# Tuning a minibinder against the exodeoxyribonuclease 7 small subunit

Target, exodeoxyribonuclease 7 small subunit: MNMTENANTADVSGYSFEKAVAELESIVARLERGDVALDESIAIYERGEALKKHCETLLNAAEKRIEKIRLDRAGKPQGVEPLDGE

Starting binder, 69 residues: QSMVEKIKELLKAGDIEGAKAYIREEKAKAEDDSPRFLVEMFKLFIAEPPEGMTASESIKLFEEVVLPQ

The predicted pose of the binder on its target:
Amino acid sequence: MNMTENANTADVSGYSFEKAVAELESIVARLERGDVALDESIAIYERGEALKKHCETLLNAAEKRIEKIRLDRAGKPQGVEPLDGE
Amino acid sequence: QSMVEKIKELLKAGDIEGAKAYIREEKAKAEDDSPRFLVEMFKLFIAEPPEGMTASESIKLFEEVVLPQ
């Protein structure tokens, strides 16, 4: 099924880190077995890259949050809002 | 010498269970939820999988020992 262009990755932004990693593992395993048609392989590869990018985004945000907490331990509480969204 | 180099050494030697045990120890020291630990493990197992493992095997190991069960 290769009719899911924008929908192919649209739901990825809502994934937890753990869910994204689990699906990425499944995608990589399928591609390694070579049991996916060429056009489906392209779509699944694109989804895998989106999942990997999503993981990176979540990790980067978490790192920024920890650095913000360290700065707050110097006596200036800043809450738990996203680090760059205030 | 580094945590990452030690893990790579154990995996290269084929000591998968030793690598898992070491990663769990380091995870506990890093306060489990440490983003820095997660970033390092993500790079090691997912971004550039170790020599001698398939990418899917490497991601599966990451899921098993790095992520919460």

The site spanned two helical stretches of the target. One ran from F17 to E32 and presented V21, L24, E25 and V28. The other ran from K52 to R70 and presented C55, E56, L59, N60, E63 and I66. In the starting design, the binder's helix 3 lay mainly along the second stretch and its helix 4 along the first.

All structures and binding effects described here were computed, not measured. Each mutant was built on the best design so far, called the incumbent, and compared with it. Changes always refer to binder residues.

## 1. I59→K

The change I59→K was expected to reduce affinity sharply. In helix 4, the isoleucine had rested against the target's L24, E25 and V28. With lysine, the complex could not be modelled reliably, so its contacts were unknown. A plausible cause was the cost of burying a charge beside leucine and valine, even with a glutamate nearby. The starting design remained the incumbent.

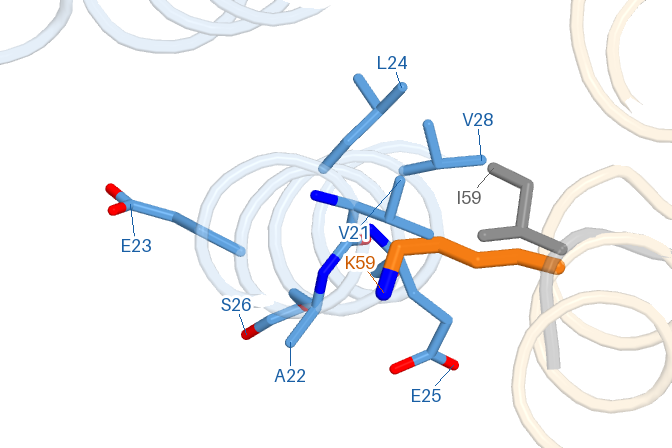
I59→K overlaid on the earlier pose, with the old side chain in gray, the new one in orange and target residues, including L24, E25 and V28, in blue. Only one of the repeated predictions is pictured each time, with dashes for its possible hydrogen bonds; a bond that most other predictions lack is treated as absent in the text.

## 2. P35→R and E63→S

Together, P35→R and E63→S underperformed badly in silico. The proline in helix 3 had nestled against target A62, E63 and I66. The binder's own E63, in helix 4, had touched target V21 while lying near the like-charged E25. No trustworthy arrangement emerged for the mutant. A long arginine may have fitted poorly where a compact ring had sat, or serine may have been too short to cover V21, but the two effects could not be separated. Neither change was kept.

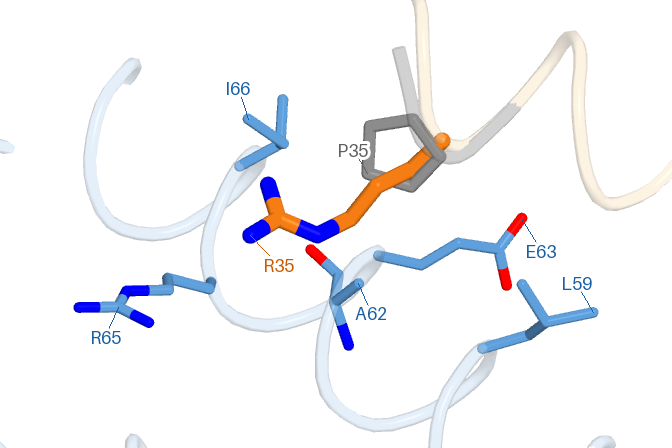
P35→R overlaid on the earlier pose, near target A62, E63 and I66.

## 3. I59→A

With I59→A, the binder was predicted to bind more weakly. Its placement on the target was again uncertain. Alanine adds no charge, but its lone methyl group probably could not fill the space that isoleucine had occupied against target L24, E25 and V28. Taken with the lysine result, this suggested a need for both bulk and nonpolar character. I59 stayed.

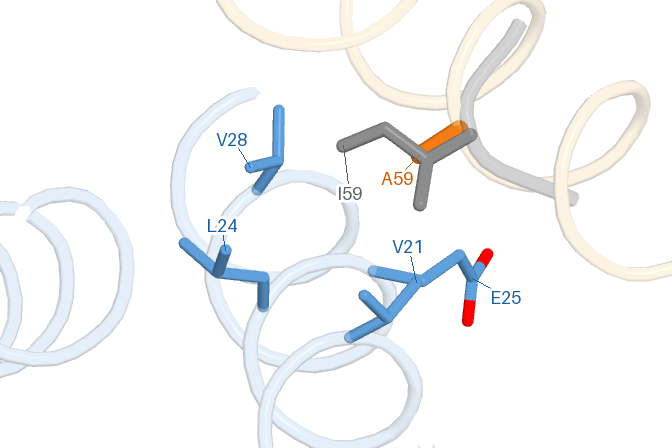
I59→A beside target V21, L24, E25 and V28.

## 4. F42→Y

The F42→Y mutant outperformed the incumbent in silico by a wide margin. The phenylalanine in helix 3 had sat among target F17, K52, C55, E56 and L59, bridging both stretches of the site. Tyrosine kept the packing against F17, C55, E56 and L59 and added hydrogen bonds to E56 and the backbone of K52. The likely advantage was that its hydroxyl found polar partners at the pocket's edge while the ring still covered the nonpolar floor. This mutant became the incumbent.

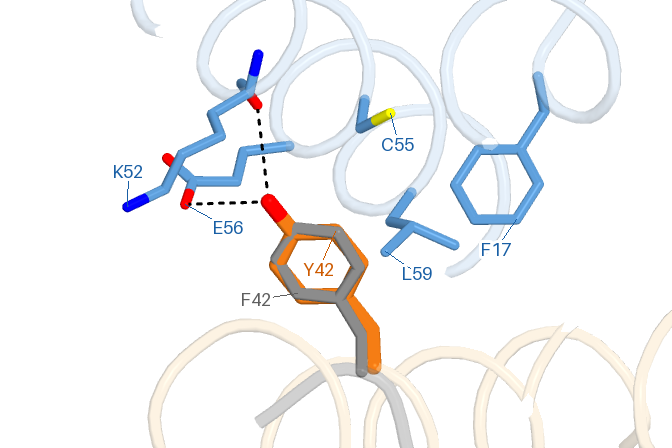
F42→Y among target F17, K52, C55, E56 and L59.

## 5. R36→E and E63→R

A pair of charge reversals, R36→E and E63→R, was expected to enhance affinity. Binder R36 in helix 3 had been close to target R70, and binder E63 close to target E25, each facing its own kind of charge. Both pairings now became salt bridges. The new R63 also laid its long side chain against target V21, A22 and E25. Trading repulsion for attraction probably helped, though this mutant alone could not show which reversal mattered. Both were carried forward.

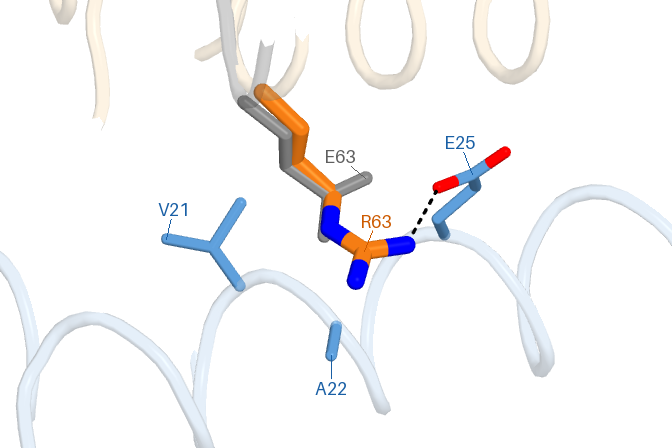
E63→R beside target V21, A22 and E25.

## 6. V39→R

After V39→R, the binder was predicted to bind more tightly. The valine in helix 3 had made simple packing contacts with target L59 and E63. Arginine still leaned on L59, but also formed a hydrogen bond to target N60 and a salt bridge to target E63. Its hydrocarbon stem and charged tip seemed well matched to this border between nonpolar and polar surface. Binder Y42 lost its hydrogen bond to target E56, apparently an affordable price. R39 joined the incumbent.

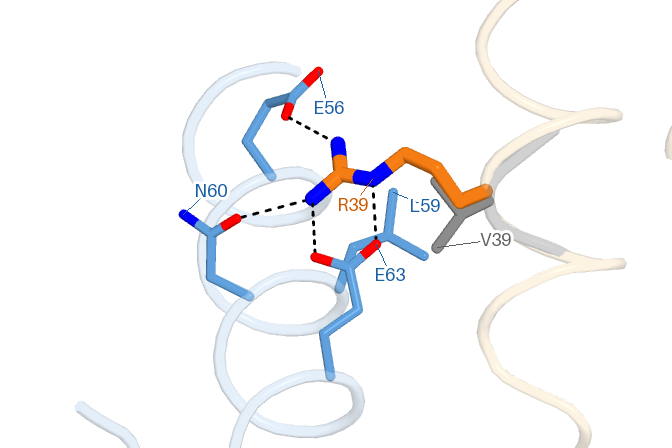
V39→R with target E56, L59, N60 and E63.

## 7. Y42→L

A large drop in predicted affinity followed Y42→L. Tyrosine had contacted target F17, C55, E56 and L59 and hydrogen-bonded to the backbone of K52, whereas leucine reached only F17. Over in helix 4, binder S56 also lost touch with target V28. Hydrophobicity alone appeared insufficient here, since a shorter, branched side chain could not span the pocket as a ring did. The incumbent kept Y42.

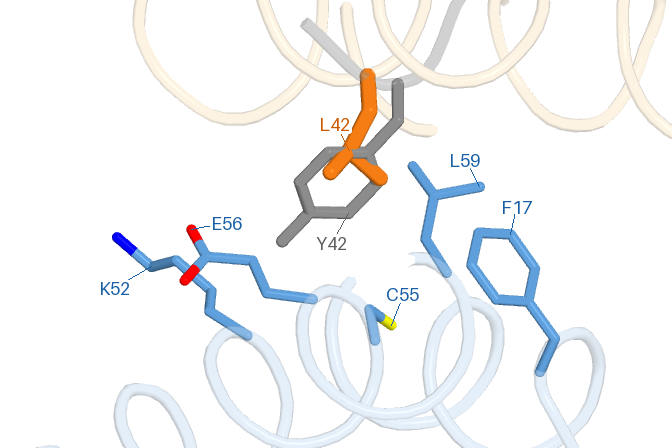
Y42→L among target F17, K52, C55, E56 and L59.

## 8. Y42→F and A47→I

Combining Y42→F with A47→I left predicted affinity about level. Phenylalanine preserved the ring's packing but gave up the hydrogen bond to the target's K52 backbone. At position 47 in helix 3, where alanine had made no lasting contact, isoleucine grazed target K52 and E56. Binder I46 meanwhile shifted from target V21 to K52.

Mutant 4 had suggested that removing the hydroxyl would be costly. The new packing may have compensated, or the hydroxyl may have mattered less after the intervening changes; the contacts did not settle this. Neither change was adopted.

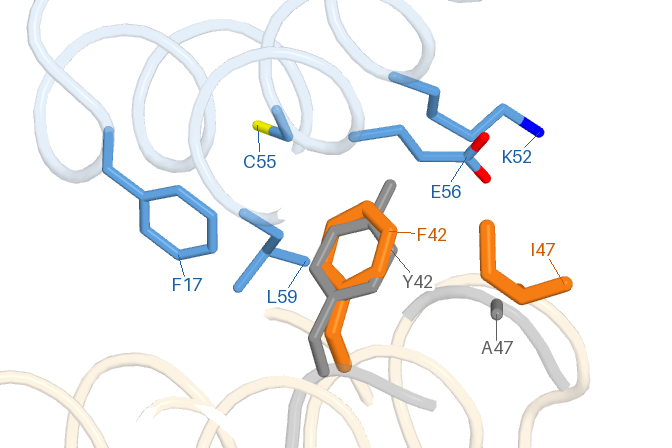
Y42→F and A47→I near target F17, K52, C55, E56 and L59.

## 9. F62→L

The F62→L mutant roughly matched the incumbent in silico. The phenylalanine in helix 4 had covered target F17 and V21, while leucine only brushed V21. Binder I46 gained a contact with target K52, which may have offset the loss. This ring seemed more dispensable than the one at position 42, but replacing it brought no advantage and F62 was retained.

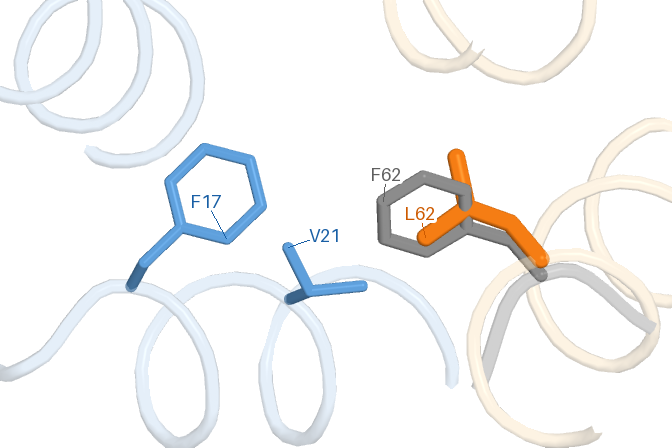
F62→L beside target F17 and V21.

## 10. R63→E

The reversion R63→E was expected to have little effect on affinity. Glutamate still rested on target V21, but it lost the packing against A22 and E25, and the salt bridge to E25 gave way to a like-charge pairing. Those contacts did not explain the neutral outcome, although exposed salt bridges often contribute little because water competes for the charges. The result hinted that R36→E had been the more useful half of mutant 5. The incumbent kept R63.

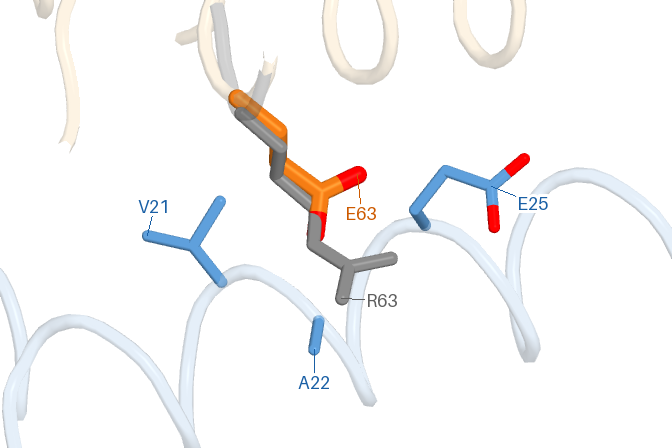
R63→E beside target V21, A22 and E25.

## 11. R39→L and S56→L

The mutant carrying R39→L and S56→L was predicted to bind far more weakly. R39 had engaged target L59, N60 and E63. S56, in helix 4, had fitted against target V28 and A29 and held E32 through both backbone and side-chain hydrogen bonds. The mutant's binding geometry was too uncertain to read. Leucine can supply neither side chain's polar bonds and might have crowded the serine's site, but the blame could not be assigned to either change. Both were dropped.

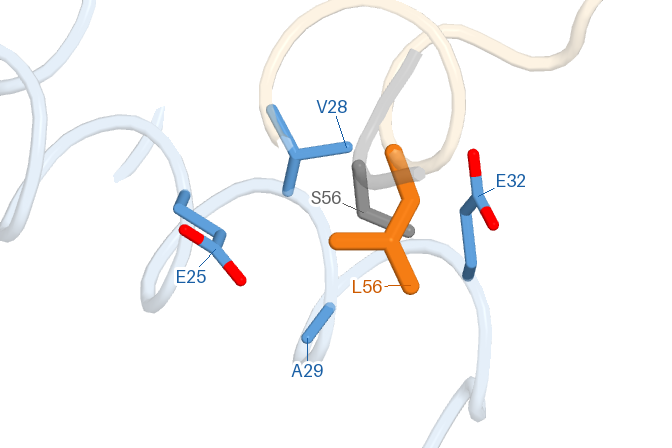
S56→L near target E25, V28, A29 and E32.

## 12. R39→V and I46→E

Pairing R39→V with I46→E was expected to reduce affinity greatly. Valine returned to packing against target L59 and E63, without arginine's hydrogen bond and salt bridge. Farther along helix 3, I46 had touched target V21, whereas glutamate only skimmed L24 and K52. The loss looked larger than the earlier gain from V39→R, suggesting that a carboxylate at this largely nonpolar spot added a penalty of its own. The incumbent was unchanged.

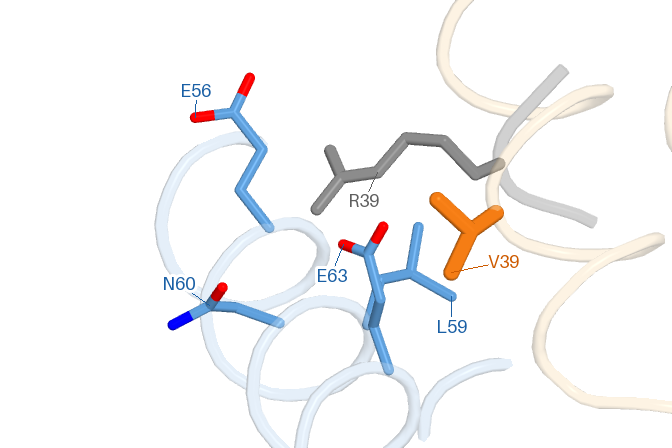
R39→V with target E56, L59, N60 and E63.

## 13. L10→Y

In silico, L10→Y made no appreciable difference. Position 10 lay in helix 1, away from the interface, and neither leucine nor tyrosine made a sustained contact with the target. The added ring presumably had nothing on the target to act on. L10 was kept.

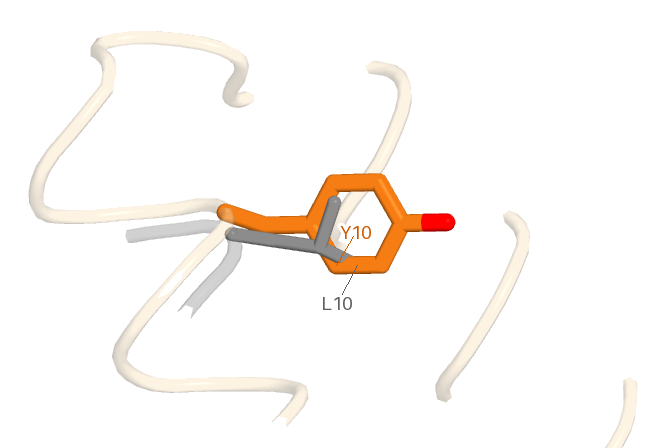
L10→Y, with no target residue near enough to be drawn.

## 14. S56→E

With S56→E, the binder was predicted to bind about as tightly as before. The backbone hydrogen bond to target E32 and the contact with A29 survived. Serine's side-chain bond to E32 and its contact with V28 did not, and the new carboxylate lay near target E25 and E32. Elsewhere, binder A55 picked up target V28, while binder R63 stopped packing against E25. The preserved backbone bond and the shifted packing may have cushioned an unpromising charge match. S56 remained in place.

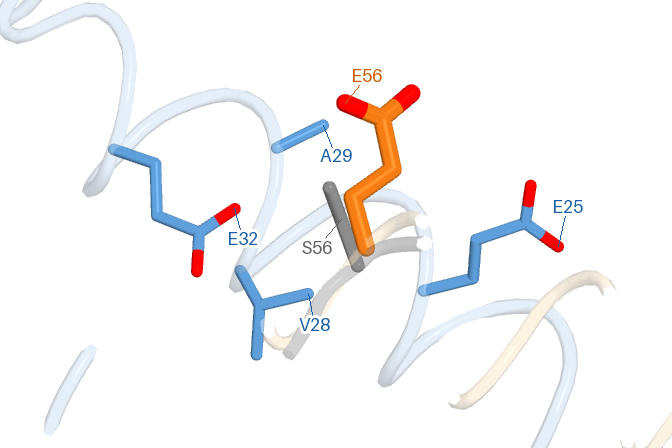
S56→E near target E25, V28, A29 and E32.

## 15. P68→H

Predicted affinity was essentially unmoved by P68→H. This loop proline near the binder's C-terminus had made only glancing contact with target E18, and histidine found no steady partner. There was probably little to lose at this edge of the interface. The change was not taken up.

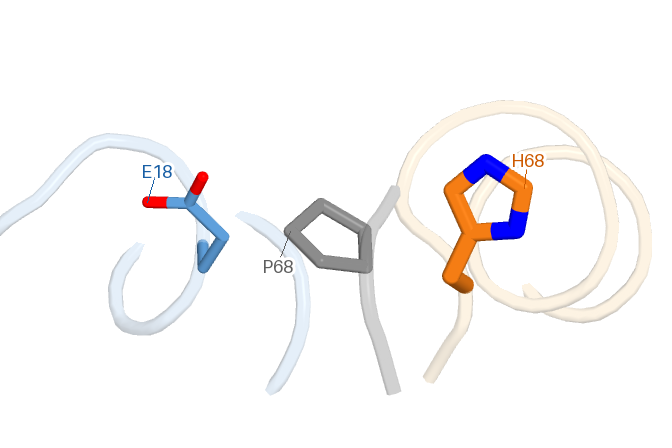
P68→H near target E18.

## 16. A55→W

The A55→W mutant underperformed the incumbent in silico. Alanine in helix 4 had contributed a backbone hydrogen bond to target E32. Tryptophan kept that bond and added packing against target V28 and K52, so the contacts alone did not account for the decline. The bulky indole may have been awkward to accommodate where the backbone approached the target closely. A55 stayed.

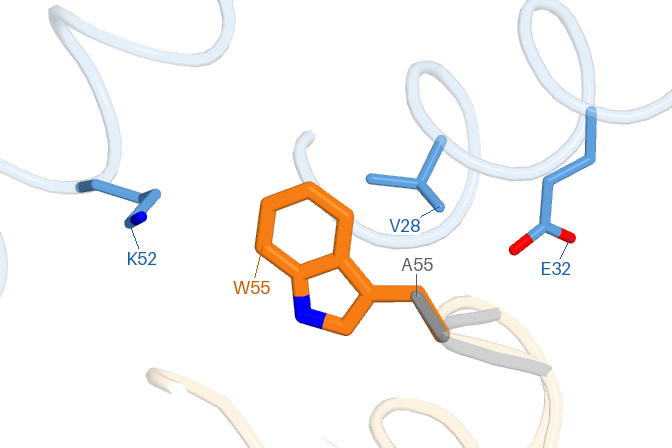
A55→W beside target V28, E32 and K52.

## 17. L38→I

The change L38→I was expected to leave affinity much as it was. From helix 3, both isomers lay against target F17 and L59. The position seemed indifferent to where the side chain branched, at least with a similar nonpolar volume present. The incumbent retained L38.

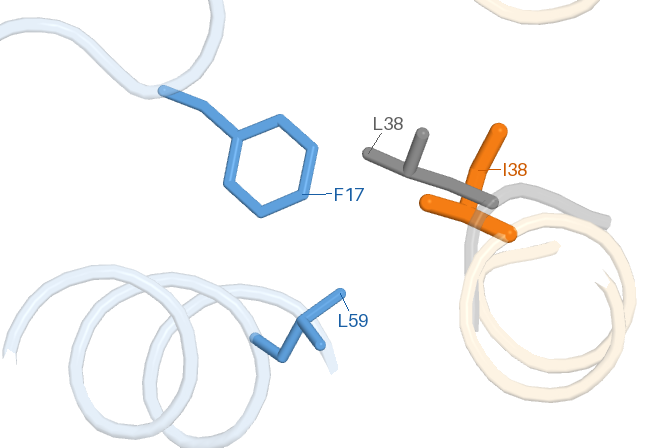
L38→I beside target F17 and L59.

## The resulting design

The best design overall was mutant 6, which carried R36→E, V39→R, F42→Y and E63→R. It far outperformed the starting binder in silico, and its interface was predicted with confidence.

Final sequence: QSMVEKIKELLKAGDIEGAKAYIREEKAKAEDDSPEFLREMYKLFIAEPPEGMTASESIKLFREVVLPQ

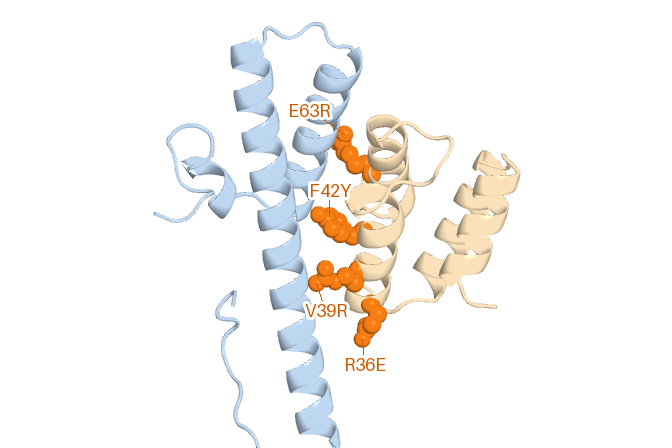
The whole final complex, with the target in pale blue, the binder in pale orange and the side chains from R36→E, V39→R, F42→Y and E63→R as orange spheres.

## What this target wants from a binder

The predictions favored two helices covering the target's nonpolar strip, anchored at binder positions 42 and 59. Position 42 called for an aromatic ring among target F17, C55 and L59, preferably tyrosine with its hydrogen bond to the K52 backbone, although phenylalanine held level in a mutant that also carried I47. Position 59 did best with isoleucine against target L24 and V28. A nonpolar residue at 46 and proline at 35 also looked worth preserving, on the weaker evidence of paired changes.

Around that core, the predictions favored complementary charges: arginine at 39 for target N60 and E63, and probably glutamate at 36 for target R70. The salt bridge from binder R63 to target E25 appeared optional. Positions 10, 38, 62 and 68 tolerated the changes tried, and position 56 accepted glutamate with its backbone bond to target E32 intact.

The choices to avoid, as modelled, were lysine or alanine at 59, leucine at 42, tryptophan at 55, the pair of leucines at 39 and 56, and probably an acidic residue at 46.